User: The target is an N-acetyltransferase domain-containing protein from Acetobacter.

Target sequence: MPHPPFTIRATRQEDVGQLPDLECSAAQSFKAHPDLAFLAQEPAAISVEEHSDCLAKQNSWVVVDAAQTLWGFLCAETHGDTLHILELSVAQVAQGKGLGTALVREVCTQAQNRHYRRITLTTFDNVPWNRPFYEKLGFVKTVPTQQDGFLLDILQEEAAFGFLPGMRCVMQKLLAG

Starting binder: MTRRERRRREERRRRRRLYRRYRRMLLRFFFNDDGSGSFSDALENEILRQIIERFKRYRRELRADDD

Reply: Every structure and binding outcome here is computed, with no measurements behind it.

User: Evaluate lysine in place of the binder's Arg54, in helix 3, which grazes target Gly162.

Reply: Predicted affinity shows no discernible change, so the parent stays. The mutant's pose is too uncertain to interpret.

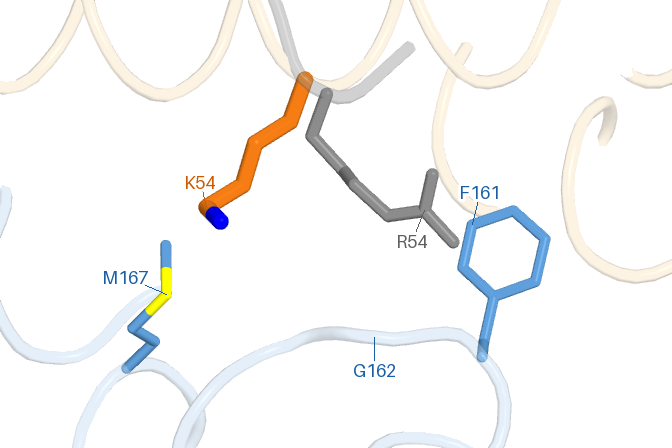
Lysine in place of Arg54 near target Gly162, with the old side chain gray, the new orange and the target blue. Only one of the repeated predictions is pictured each time, with dashes for its possible hydrogen bonds; some don't hold up in repeat predictions, and the text doesn't count them.

User: Assess whether histidine in place of Arg23, methionine in place of Phe55 and serine in place of Arg59 damage binding. Helix 1's Arg23 touches target Leu39, Glu42 and Ala44; Phe55 meets target Phe38, Phe161 and Phe163; Arg59 pairs with target Glu42.

Reply: They don't; predicted binding is stable, and the parent stays. His23 still hydrogen-bonds to the target's backbone, while Met55 and Ser59 touch only target Phe38. Arg59's salt bridge seems dispensable.

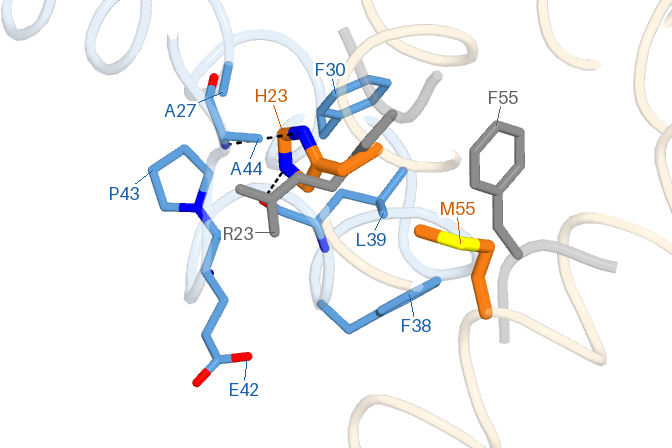
Histidine at 23 and methionine at 55, with target Phe38, Leu39 and Glu42.

User: How do isoleucine in place of Phe29, asparagine in place of Ala42 and histidine in place of Arg59 affect the bound state? Phe29 and helix 2's Ala42 lie against target Trp129.

Reply: The modelled bound state is unaltered, and the parent stays. Ile29 reaches target Phe124 and Val127, and Asn42 hydrogen-bonds to Trp129, perhaps offsetting His59's missing salt bridge.

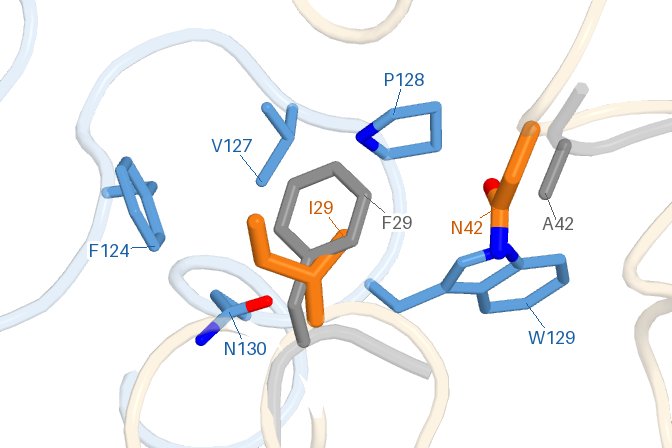
Isoleucine at 29 and asparagine at 42, with target Val127 and Trp129.

User: Evaluate isoleucine in place of both Tyr22, which contacts target Glu158, Phe161 and Phe163, and Leu62, which has no lasting contact.

Reply: Predicted affinity is about the same, so neither is kept. Ile22 retains those neighbours and adds target Phe124, suggesting that a ring is optional here.

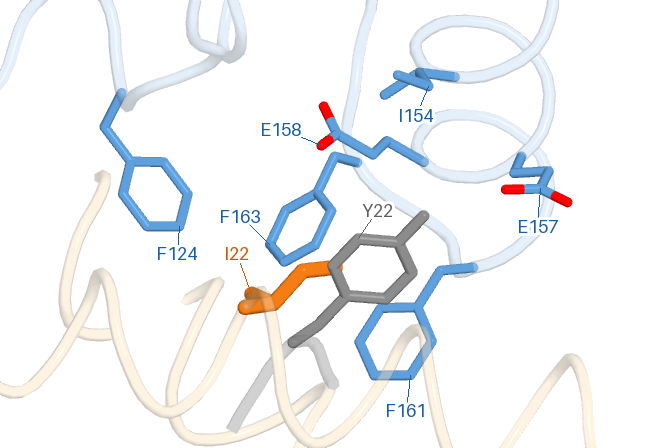
Isoleucine at 22, with target Phe124, Phe161 and Phe163.

User: Does binding suffer with lysine in place of Arg23, glutamate in place of Phe55, glycine in place of Tyr58 and asparagine in place of Arg63? Phe55 and Tyr58 touch target Phe161; Arg23 and Arg63 engage target Glu42.

Reply: It does, in the prediction, and the parent stays. No reliable pose emerges, but a charge among phenylalanines and a helix-loosening glycine are plausible costs.

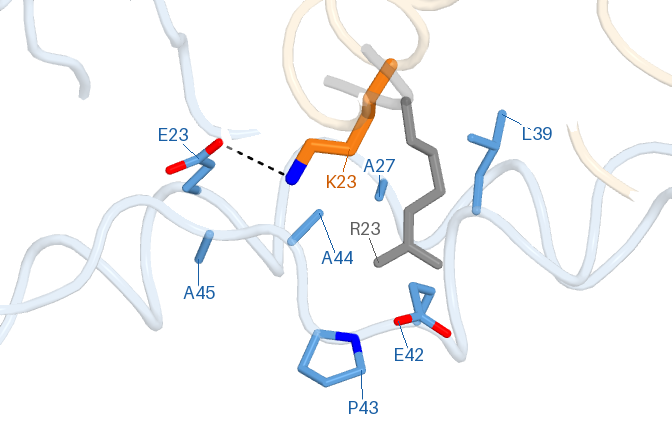
Lysine at 23, with target Leu39, Glu42 and Ala44.

User: Characterise the impact of alanine in place of Arg24, glutamate in place of Met25 and valine in place of Ser36. Arg24 pairs with target Glu23 and Glu87, Met25 skims target Phe124 and Arg168, and loop residue Ser36 has no stable partner.

Reply: The modelled bound state is stabilised, and this mutant becomes the parent. Glu25 forms a salt bridge with target Arg168, and Val36 rests on target Trp129. Together these may outweigh Arg24's lost bridges.

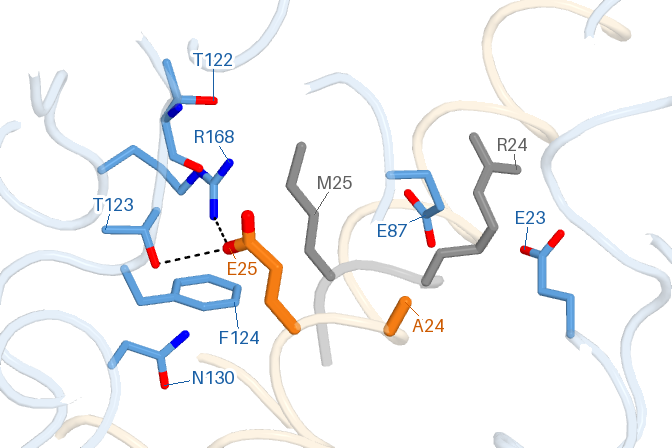
Alanine at 24 and glutamate at 25, with target Glu87, Phe124 and Arg168.

User: Evaluate valine in place of Leu18, glutamate in place of Ser40 and methionine in place of Phe55. Leu18 touches target Glu157 and Phe161, Ser40 brushes target His33, and Phe55 now meets target Phe38, Leu39 and Phe124.

Reply: Predicted affinity increases, and all three carry forward. Val18 adds target Glu158 and Phe163, Met55 keeps Phe38 and Leu39, and Glu40 finds no steady partner. Valine's broader packing may help, though no mutant isolates it.

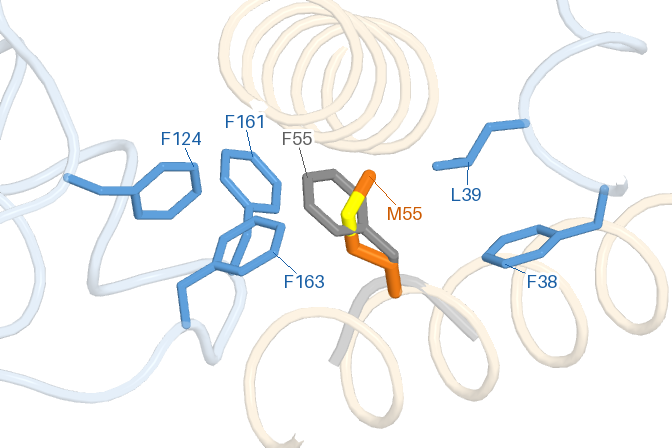
Methionine at 55, with target Phe38 and Leu39.

User: Is binding damaged by glutamine in place of Asp33 and valine in place of Ile51? Asp33, in a loop, hydrogen-bonds to target Gly98's backbone; Ile51 contacts target Phe124 and Met167.

Reply: No; predicted binding holds, and the parent stays. Gln33 hydrogen-bonds to target Asn130 instead, and Val51 keeps Phe124, apparently an even trade.

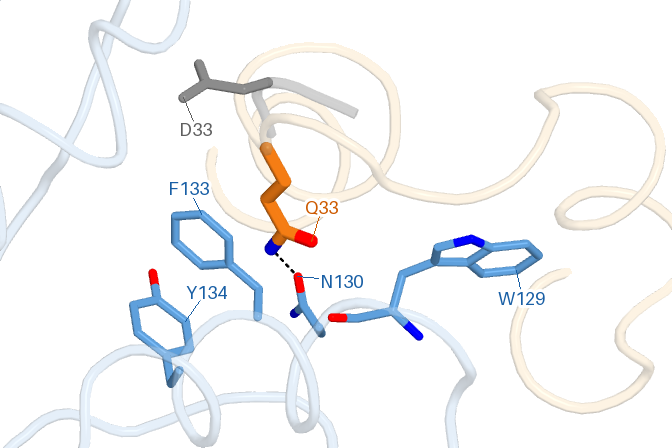
Glutamine at 33 near target Asn130 and Phe133, with the old binder overlaid on the new pose.

User: How does lysine in place of Arg59 affect the bound state? The arginine now engages target Phe38, Gln41 and Glu42.

Reply: It is predicted to be stabilised, making this the parent. Lys59 gives up the Glu42 salt bridge but hydrogen-bonds to Gln41 and Phe38's backbone. Its compact amine may suit those acceptors better.

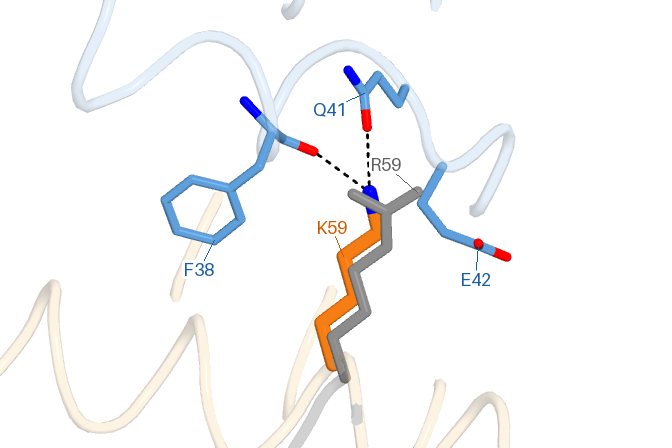
Lysine at 59, with target Phe38, Gln41 and Glu42.

User: Evaluate tyrosine in place of Glu40, now hydrogen-bonded to target His33, and leucine in place of Ile47, which touches target Asn126.

Reply: Predicted affinity falls sharply, so the parent stays. Tyr40 loses His33, while Leu47 keeps Asn126. These contacts hardly explain so large a drop.

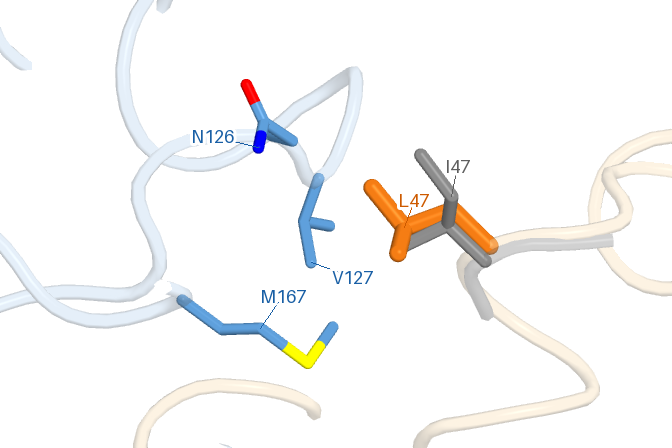
Leucine at 47, with target Asn126.

User: Assess tyrosine in place of Arg28, isoleucine in place of Leu43, arginine in place of Asn45 and alanine in place of Lys59. Arg28 hydrogen-bonds to target Leu88 and Tyr134, and Lys59 to target Phe38 and Gln41; Leu43 grazes target Leu36, and Asn45 touches target Pro128.

Reply: Predicted binding suffers, and the parent stays. The pose shifts, Arg45 keeps Pro128, and Ile43 loses contact. Tyr28 and Ala59 pack without hydrogen bonding, a possible cost.

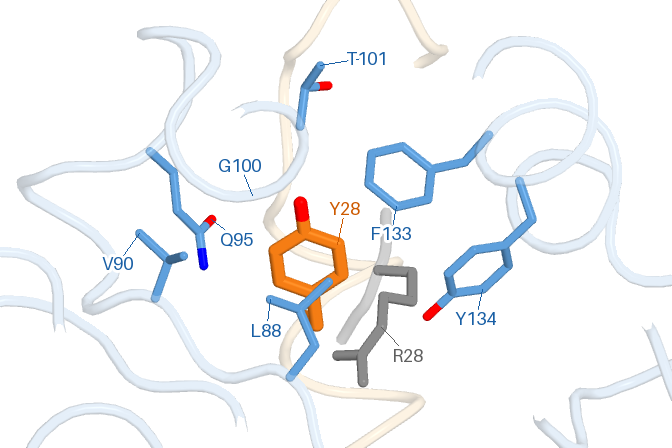
Tyrosine at 28, with target Leu88, Val90 and Phe133.

User: Characterise threonine in place of Leu43, beside target Leu36, with glutamine in place of Arg54, now against target Phe163.

Reply: The modelled bound state is destabilised, and neither is kept. Gln54 adds target Leu164, but the pose moves and binder Arg17 loses its bridge to target Glu157. Both mutants with a beta-branched residue at 43 shift, so helix 2 may prefer leucine.

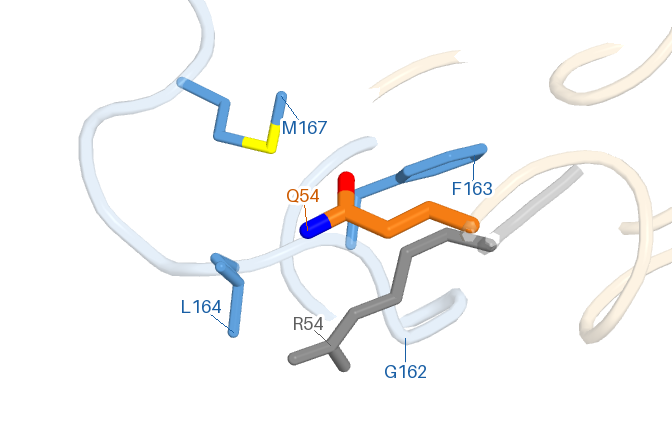
Glutamine at 54, with target Phe163 and Leu164.

User: Evaluate phenylalanine in place of Tyr22, proline in place of Leu27, histidine in place of Arg28 and tryptophan in place of Phe31. In helix 1, these respectively engage target Glu158's backbone, Ala26 and Phe30, Leu88 and Tyr134, and Val90 and Phe133.

Reply: Predicted affinity barely changes, and the parent stays. Phe22 packs broadly without tyrosine's hydrogen bond, while the others lose contacts. The structure doesn't explain this tolerance, especially of proline.

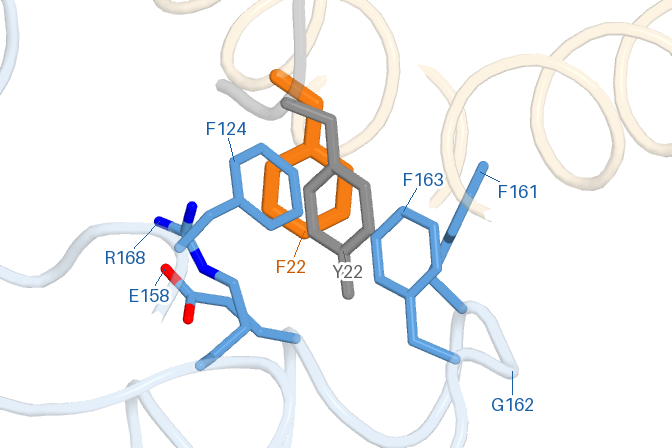
Phenylalanine at 22, with target Phe124, Glu158 and Phe163.

User: Do alanine in place of Arg21, valine in place of Phe29 and alanine in place of Phe39 damage binding? Arg21 pairs with target Glu157 and Glu158; both phenylalanines touch target Trp129, and Phe39 also meets target His33 and Leu36.

Reply: They do, in the prediction, so the parent stays. Val29 keeps Trp129, but Ala21 forms no salt bridges and Ala39 reaches only His33. Lost charge pairing and packing could both contribute.

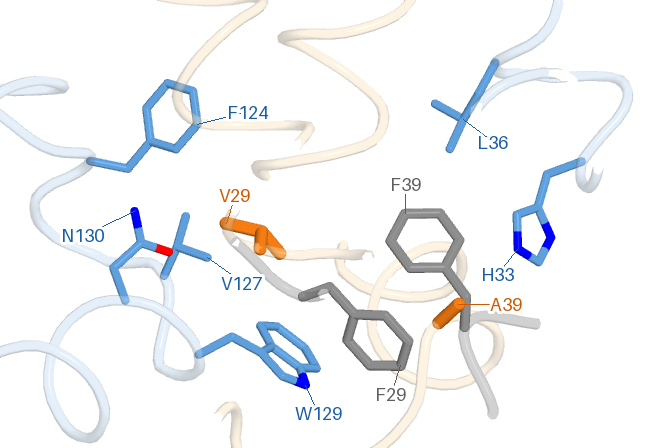
Valine at 29 and alanine at 39, with target His33, Leu36 and Trp129.

User: What happens to the bound state with glutamine in place of Arg28, hydrogen-bonded to target Leu88 and Tyr134, and glutamate in place of Gln50, which lacks a steady partner?

Reply: It is stabilised in the model, and this becomes the parent. Gln28 hydrogen-bonds to target Asn130 and Tyr134, while Glu50 just skims target Met167. A neutral amide may suit this partly aromatic site.

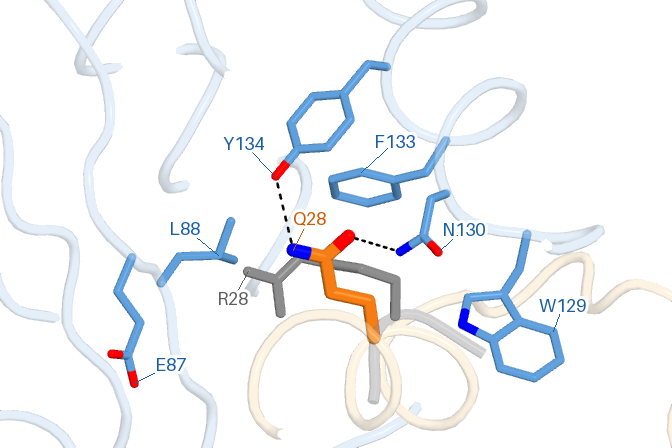
Glutamine at 28, with target Asn130 and Tyr134.

User: Evaluate isoleucine in place of Phe29, leucine in place of Phe30, glycine in place of Asn32 and leucine in place of Tyr58. Phe29 touches target Trp129, Phe30 meets target Ser29, Phe30 and His33, Asn32 has no lasting contact, and Tyr58 engages target Phe161.

Reply: Predicted affinity increases, and all four are kept. Ile29 spans target Val127, Trp129 and Asn130, Leu30 moves to target Leu36, Gly32 brushes target Gly96, and Leu58 stays on Phe161. Smaller hydrophobic residues may fit better, though Ile29 appeared earlier in a mutant with no gain.

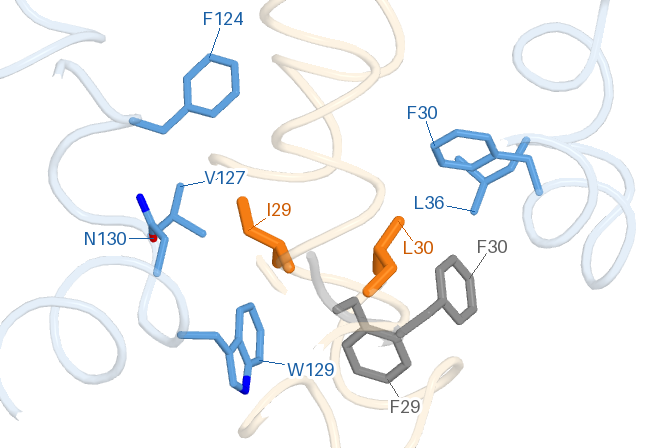
Isoleucine at 29 and leucine at 30 near target Leu36 and Trp129, with the old binder overlaid on the new pose.

User: Which design is best overall?

Reply: That last mutant, predicted to bind far better than the start, with a confidently modelled interface.

Final binder: MTRRERRRREERRRRRRVYRRYRAELLQILFGDDGVGSFEDALENEILREIIERMKRLKRELRADDD

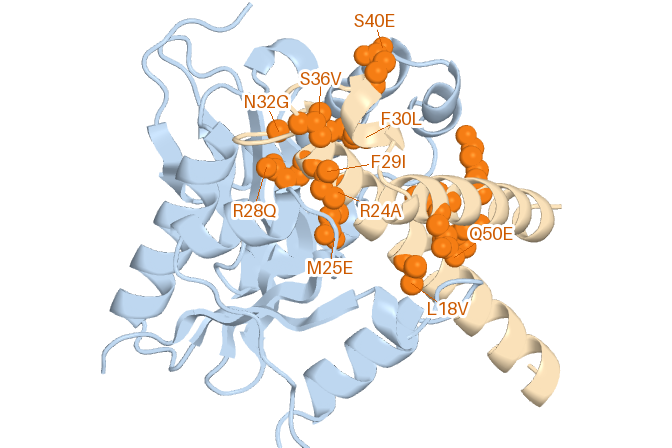
The final complex, target pale blue and binder pale orange, with changed side chains as orange spheres.

User: What does this target want from a binder?

Reply: The predictions favor hydrophobic side chains, not necessarily aromatic, on three patches. Binder Val18, Tyr22 and Leu58 cover the area around target Phe161 and Phe163; Ile29 and Val36 meet target Trp129; and Leu30, Ile52 and Met55 lie along target Leu36, Phe38 and Leu39.

They also favor matched polar groups: arginines at binder positions 17 and 21 facing target Glu157 and Glu158, glutamate at 25 facing target Arg168, glutamine at 28 near target Phe133, and lysine at 59 beside target Gln41.

They disfavor glutamate at 55 with glycine at 58, alanines at 21 and 39, beta-branching at 43, and especially tyrosine at 40 with leucine at 47. Only Lys59's predicted benefit is isolated; the other preferences are inferred from combined mutations and modelled contacts.